# Designing an antibody Fv against ribosomal protein uS8

The binder covers a surface made mostly of loops, with a few helix and strand residues, where aromatic and aliphatic side chains lie among charged ones. This surface belongs to the target, small ribosomal subunit protein uS8 from Mesorhizobium japonicum.

Target sequence: MSLSDPLGDMLTRIRNAYGRKKSSVSTPASRLRTRVLDVLKAEGYIRDYSQTDFDNGKSEIEIELKYFDGAPVVREIARVSKPGRRVYVSAKSIPHVANGLGIAILSTPKGVMADHEAREQNVGGEILCQIF

Starting Fv: VH: QVQLVQSGAEVKKPGASVKVSCKAFGYTSRREVAHWVRQAPGQGLEWVGWILPNYGFANYAQKFQGRVTMTRDTSISTAYMELSRLRSDDTAVYYCARNNGHPGFLLVLWYWGQGTMVTVSS VL: DIQMTQSPSSVSASVGDRVTIACRASQSINKELNWYQQRPGKAPQLLIYADSQLRSGVPSRFSGSGSGTDFTLTINSLQPEDFATYYCQQDKNLQLTFGGGTKLEIK

Here is the predicted structure of the unmutated complex.
Amino acid sequence: MSLSDPLGDMLTRIRNAYGRKKSSVSTPASRLRTRVLDVLKAEGYIRDYSQTDFDNGKSEIEIELKYFDGAPVVREIARVSKPGRRVYVSAKSIPHVANGLGIAILSTPKGVMADHEAREQNVGGEILCQIF
Amino acid sequence: QVQLVQSGAEVKKPGASVKVSCKAFGYTSRREVAHWVRQAPGQGLEWVGWILPNYGFANYAQKFQGRVTMTRDTSISTAYMELSRLRSDDTAVYYCARNNGHPGFLLVLWYWGQGTMVTVSS
Amino acid sequence: DIQMTQSPSSVSASVGDRVTIACRASQSINKELNWYQQRPGKAPQLLIYADSQLRSGVPSRFSGSGSGTDFTLTINSLQPEDFATYYCQQDKNLQLTFGGGTKLEIK
């Protein structure tokens, strides 16, 4: 279940934690999760995150959620490309999320980045998720 | 702290165009959305559209498609709304508004300008 | 487009009264609803966003509630400065729409 789409699991945990007005949420650590969280932080959708390595060889990420006057800064968060159905776009075909109000996060040959960065660098890739 | 200052009142004849400006002071957000709302005398508020100054994308209310153009000049922190082929029922106060700069609240009209009266009469 | 219907169109009340203003959306907008106050001759001002979140500086006598299609603005213990017109506005989709307004008048 969680292993079939680890990124989707993290995004669901974030969405549910915002719905419950939690200050933070945990997810298992992985490189892809960390790269996506870097973009979410840089774009202002989360406050921060940190990783804790445990003696049993497991690692966890704690995600600090971001609020303004008690309201979440994330309206929608959705998985786009999934293990059973991948979604790829060229640099010229990168969609605009919510007419430019949101972002897409892409996995590209030059790294995991927001859609505006991918357009600027003229690279395409896999659309991982959308945030608004 | 944030202040939006609009251009002065305009009187126009039917068929003309009007361009209203809105300059922002104290607003420093990467996620800026400039909104325009109008209010005919004695009537309610009507959303006209928004522009993303940093990207240049605009989204207009369906009623105004083809007659409104929203532009900006980021060097002077100013947004513009131009309405063409004016009719008498375009007589209204035109307000600009801005979001607070936080993601998730981009469509909340947080800050408002003082309004610009546009009168269309023959 | 999502149509927003406010009721009543006007209400007369006295200082100290409790007033409730209704706003109905033509389809579910979750909690994506904002409330504005407009005093005569002035620009509108944001009161409440995201259904129930008070903007900093708005008195606690104002409250918002609702979800889905039915929303209310409540003003407890009216003050003289509260006599104004109130508008709801949805931001669920990218075509923003306002309710028709509710004029609150002194009785």

Every structure and binding effect described here is predicted rather than measured. Binder residues carry the label VH (heavy chain) or VL (light chain), and numbering runs sequentially along each chain. Each design applies swaps to the incumbent, the best design so far, and is ranked against it.

## 1. VH R31L/F57I

What happens when VH R31L/F57I puts aliphatic side chains in CDR-H1 and CDR-H2?

The design ranks about the same, so the starting Fv remains the incumbent. VH R31 hydrogen-bonds to target Y45 and the backbone of target L101, whereas leucine only grazes target E43. VH I57 rests against target H96, as phenylalanine does. The arginine's bonds seem dispensable, unless the isoleucine offsets their loss.

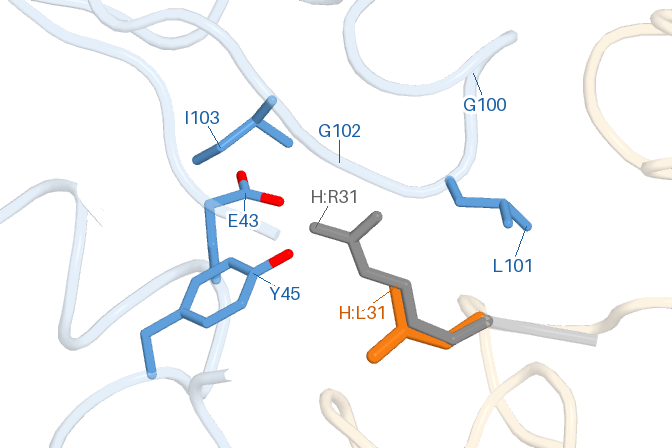
VH R31L, with the old side chain gray, the new one orange, and target residues including E43, Y45 and L101 blue. Only one of the repeated predictions is pictured each time, with dashes for its possible hydrogen bonds; only those that persist from model to model count as bonds in the text.

## 2. VH F105L and VL K92N

How does VH F105L fare alongside VL K92N?

It ranks far worse and is dropped. In CDR-H3, VH F105 lies against target F68, A71, P72 and V73, of which leucine keeps only F68. In CDR-L3, VL K92 brushes target R75 and E76, and asparagine brushes just R75. Losing the ring's broad contact is the likelier cause, though neither swap is tested alone.

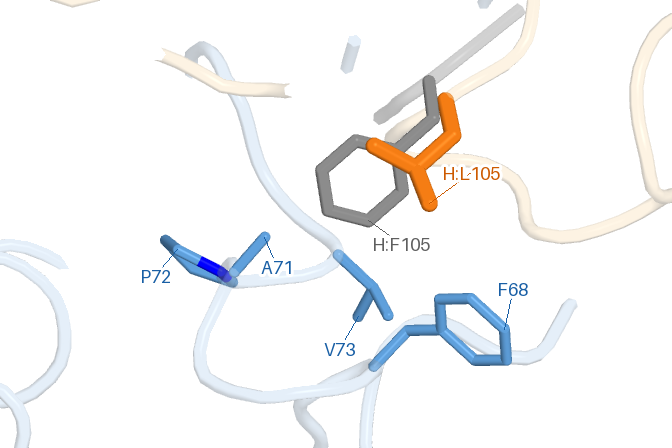
VH F105L beside target F68, A71, P72 and V73.

## 3. VH R31D/W50H

Where does VH R31D/W50H place the design?

It ranks worse, and the incumbent stays. Aspartate gives up the hydrogen bonds of VH R31 and finds no lasting contact. In CDR-H2, VH W50 covers target N99 and L101, while the smaller histidine scarcely reaches L101, although VL L94 now meets that residue. Either the reduced cover or the charge reversal could be responsible.

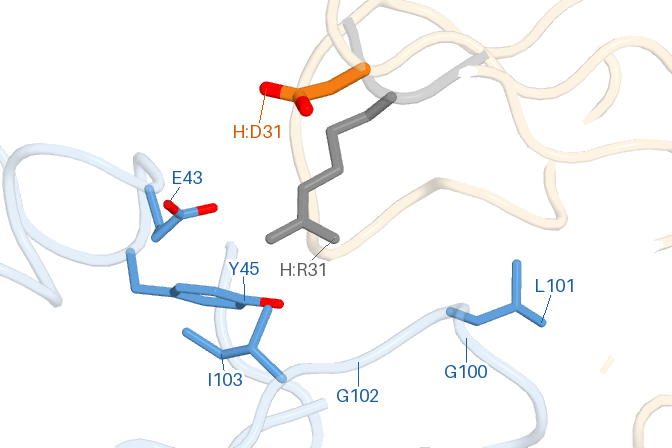
VH R31D with target E43, Y45 and G100 through I103.

## 4. VH V33I and VL E32D

What comes of pairing VH V33I with VL E32D?

The pair ranks worse and is set aside. Isoleucine turns the faint touch of VH V33 on target L101 into full contact. In CDR-L1, aspartate retains the salt bridge to target R75 but loses glutamate's packing against it. The shorter acid may fit less well, or the added VH bulk may carry a cost the contacts do not show.

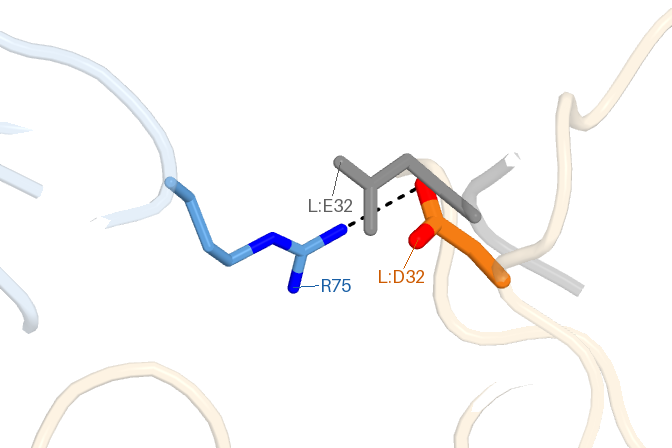
VL E32D next to target R75.

## 5. VH H102Y and VL L94S

How do VH H102Y and VL L94S affect the ranking?

It is essentially unchanged, and neither swap is kept. VH H102 contacts target F68, and tyrosine extends this to target K66 and V73. VL L94 lies against target A98 and N99, whereas serine leaves A98 and adds a hydrogen bond to N99. Gains and losses may cancel, or both may be small.

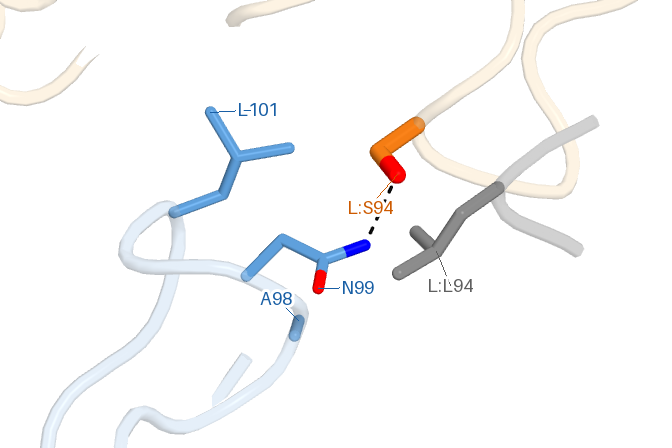
VL L94S near target A98, N99 and L101.

## 6. VH G104D and VL D91Q

What follows from VH G104D together with VL D91Q?

This design ranks far worse and is discarded. In the incumbent, VH G104 makes a backbone-to-backbone hydrogen bond with target V73, and VL D91 holds target R75 through a salt bridge and a backbone hydrogen bond. The variant cannot be placed reliably on the target, so its contacts are unknown. Plausibly, aspartate crowds the close backbone approach, or neutral glutamine removes a needed charge pair.

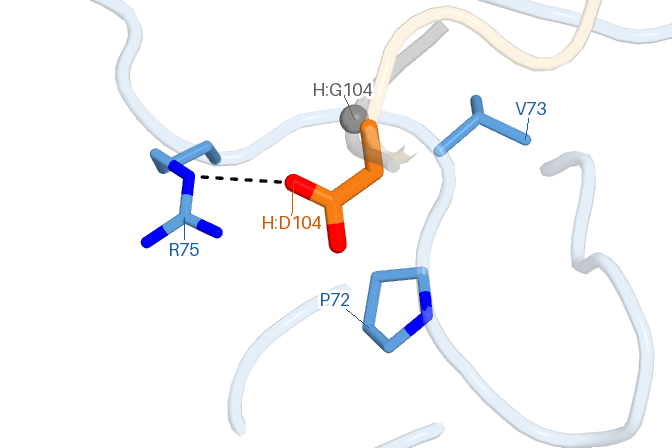
VH G104D with target P72, V73 and R75.

## 7. VH F105D/L106W

How does the Fv respond to VH F105D/L106W in CDR-H3?

It ranks far worse, leaving the incumbent in place. The swaps replace the ring that spans target F68, A71, P72 and V73 and a leucine that meets target L101. No trustworthy arrangement of the complex emerges. A charge on that largely nonpolar patch is probably costly, and tryptophan's bulk may contribute.

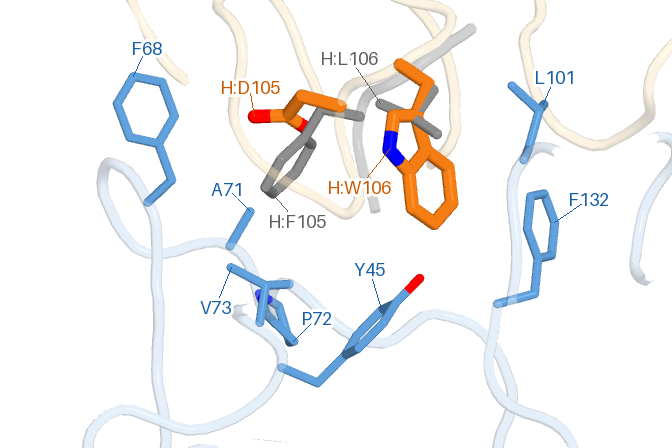
VH F105D/L106W amid target residues including F68, P72, V73 and L101.

## 8. VH W50M/F105Y

What is the effect of VH W50M/F105Y?

The result ranks worse and is not retained. Methionine only skims target L101, where tryptophan covers both it and target N99. VH Y105 keeps target A71 and P72 and hydrogen-bonds to the P72 backbone, but loses target F68 and V73. VH R31 also trades its bond to the target L101 backbone for packing against target Y45. The new hydrogen bond apparently cannot repay these losses.

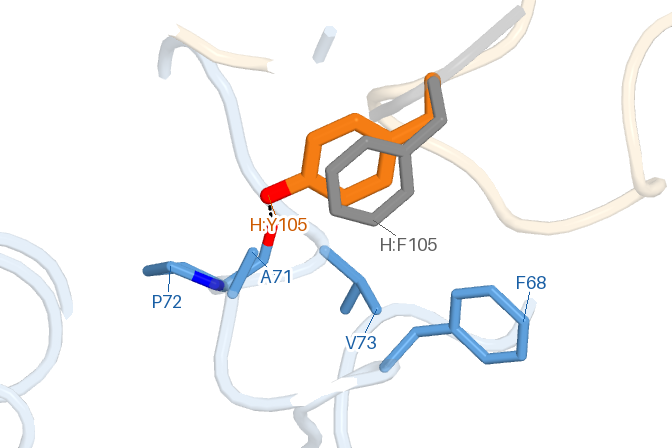
VH F105Y alongside target F68, A71, P72 and V73.

## 9. VH W110F and VL Y49A

How does VH W110F do when joined by the framework swap VL Y49A?

The combination ranks worse, so the incumbent holds. Phenylalanine preserves the contact of VH W110 with target F68. Alanine, however, loses the hydrogen bonds from VL Y49 to target D69 and the target F68 backbone. That loss is the more evident explanation, and it seems to outweigh new contacts elsewhere with target H116, F68 and G70.

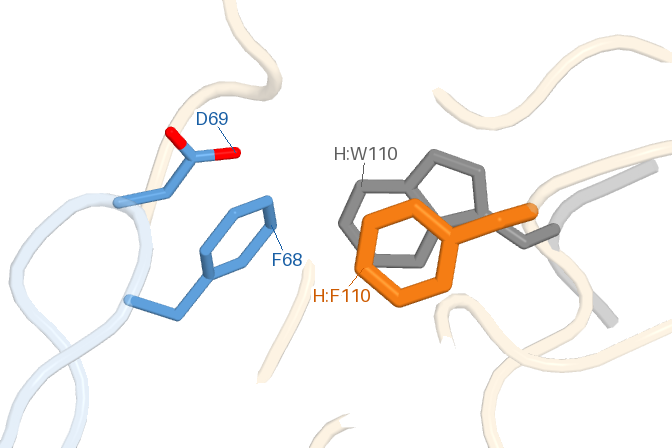
VH W110F near target F68 and D69.

## 10. VH R31N/L106F

Where does VH R31N/L106F stand against the incumbent?

It ranks roughly level and is not adopted. Asparagine forfeits the hydrogen bonds of VH R31 and merely brushes target E43. VH F106 keeps leucine's contact with target L101 and reaches target F132, while VL Y49 gains contacts with target A71 and the target D69 backbone. Again the arginine looks replaceable, although these gains could mask a cost.

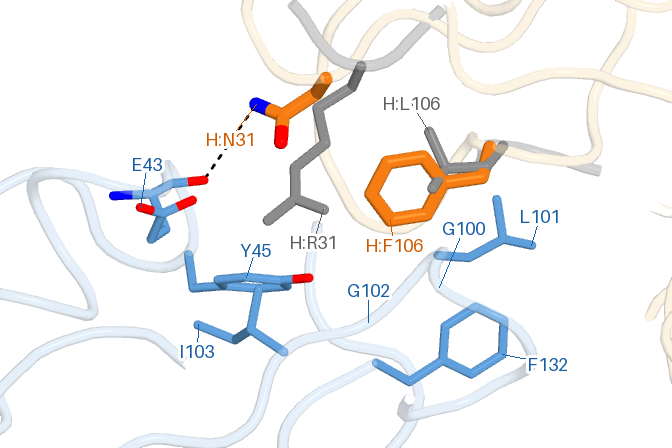
VH R31N/L106F with target residues including E43, Y45, L101 and F132.

## 11. VH F105L and VL E32L

What happens when VH F105L is paired with VL E32L?

The design ranks worse, and both swaps are dropped. VH L105 again keeps target F68 while losing target A71, P72 and V73. VL L32 still leans on target R75 but cannot form glutamate's salt bridge. Both losses plausibly matter. The contacts do not explain why the setback is smaller than in design 2.

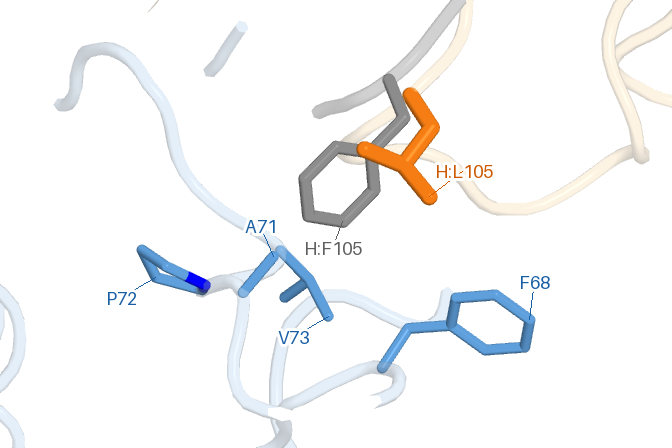
VH F105L shown with target F68 and A71 through V73.

## 12. VH F57I/H102E

How does VH F57I/H102E compare?

It ranks better and becomes the incumbent. VH E102 keeps histidine's contact with target F68 and adds a salt bridge to target K66, while VH I57 maintains the contact with target H96. VH R31 settles against target Y45 but loses its bond to the target L101 backbone. The new charge pair is the likeliest benefit, though the swaps are not separated.

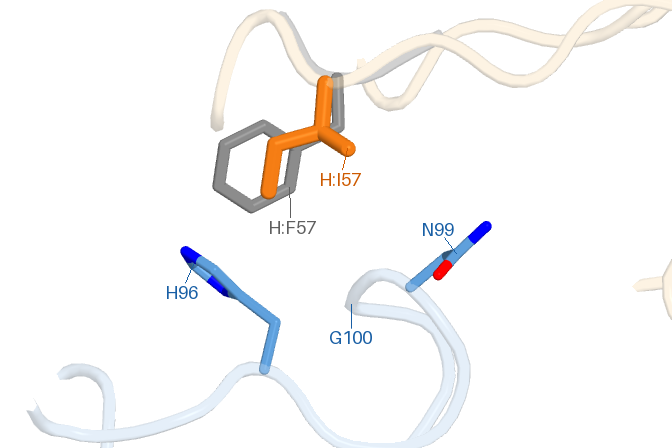
VH F57I beside target H96, N99 and G100.

## 13. VH A58T and VL K31Y

What do VH A58T and VL K31Y do to the new incumbent?

The ranking hardly moves, and neither is carried forward. VH position 58 has no persistent target contact before or after. VL K31 has none either, and tyrosine only grazes target P72. Elsewhere, VH I57 gains target N99 and VL L94 loses target A98. Both swapped positions appear peripheral.

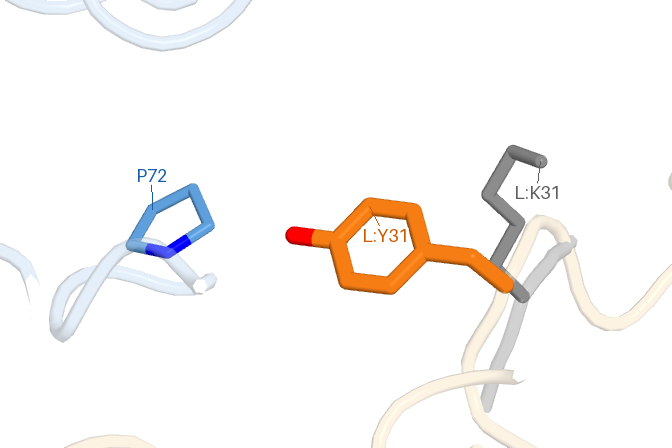
VL K31Y near target P72.

## 14. VH N100P and VL Q53T

What results from VH N100P combined with VL Q53T?

This design ranks better and takes over as the incumbent. In CDR-H3, proline sits against target F68, which asparagine scarcely reaches. In CDR-L2, threonine keeps glutamine's contact with target A71 and adds target D69. VH R31 regains its bond to the target L101 backbone and loses one to the target E43 backbone, while VH R30 stops packing against target H116. A closer fit around target F68 and D69 may explain the gain, and proline may also stiffen its loop, but neither swap can be credited alone.

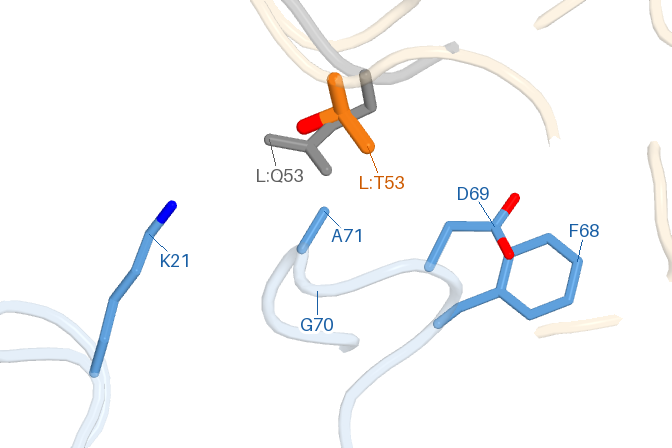
VL Q53T with target residues including F68, D69 and A71.

## What the target wants from a binder

Design 14 is the best overall. It carries VH F57I/N100P/H102E and VL Q53T, ranks far better than the starting Fv, and has a confidently predicted interface.

Final Fv: VH: QVQLVQSGAEVKKPGASVKVSCKAFGYTSRREVAHWVRQAPGQGLEWVGWILPNYGIANYAQKFQGRVTMTRDTSISTAYMELSRLRSDDTAVYYCARNPGEPGFLLVLWYWGQGTMVTVSS VL: DIQMTQSPSSVSASVGDRVTIACRASQSINKELNWYQQRPGKAPQLLIYADSTLRSGVPSRFSGSGSGTDFTLTINSLQPEDFATYYCQQDKNLQLTFGGGTKLEIK

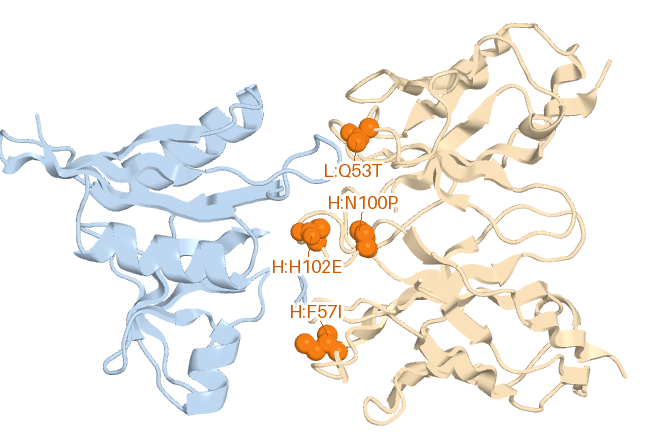
The whole final complex, with the target pale blue, the binder pale orange, and side chains that differ from the start as orange spheres.

The predictions favor close coverage of the target loop from K66 to V73. That means phenylalanine at VH 105, glycine at VH 104 for the backbone pairing, and a hydrogen-bonding tyrosine at VL 49. The improved designs add an acid at VH 102 facing target K66, then proline at VH 100 and threonine at VL 53.

Around target N99 and L101, they favor a large aromatic at VH 50, supported by nonpolar side chains at VH 52, 106 and 107. Target R75 appears best served by acids, glutamate at VL 32 and aspartate at VL 91. VH 31, VH 57 and VL 94 seem to allow some variety.

Because the swaps come in pairs, these preferences are inferences. For predicted binding, avoid shrinking VH W50 or VL Y49, making VH F105 smaller or more polar, putting an acid at VH 104, and shortening or neutralizing the acids that face target R75.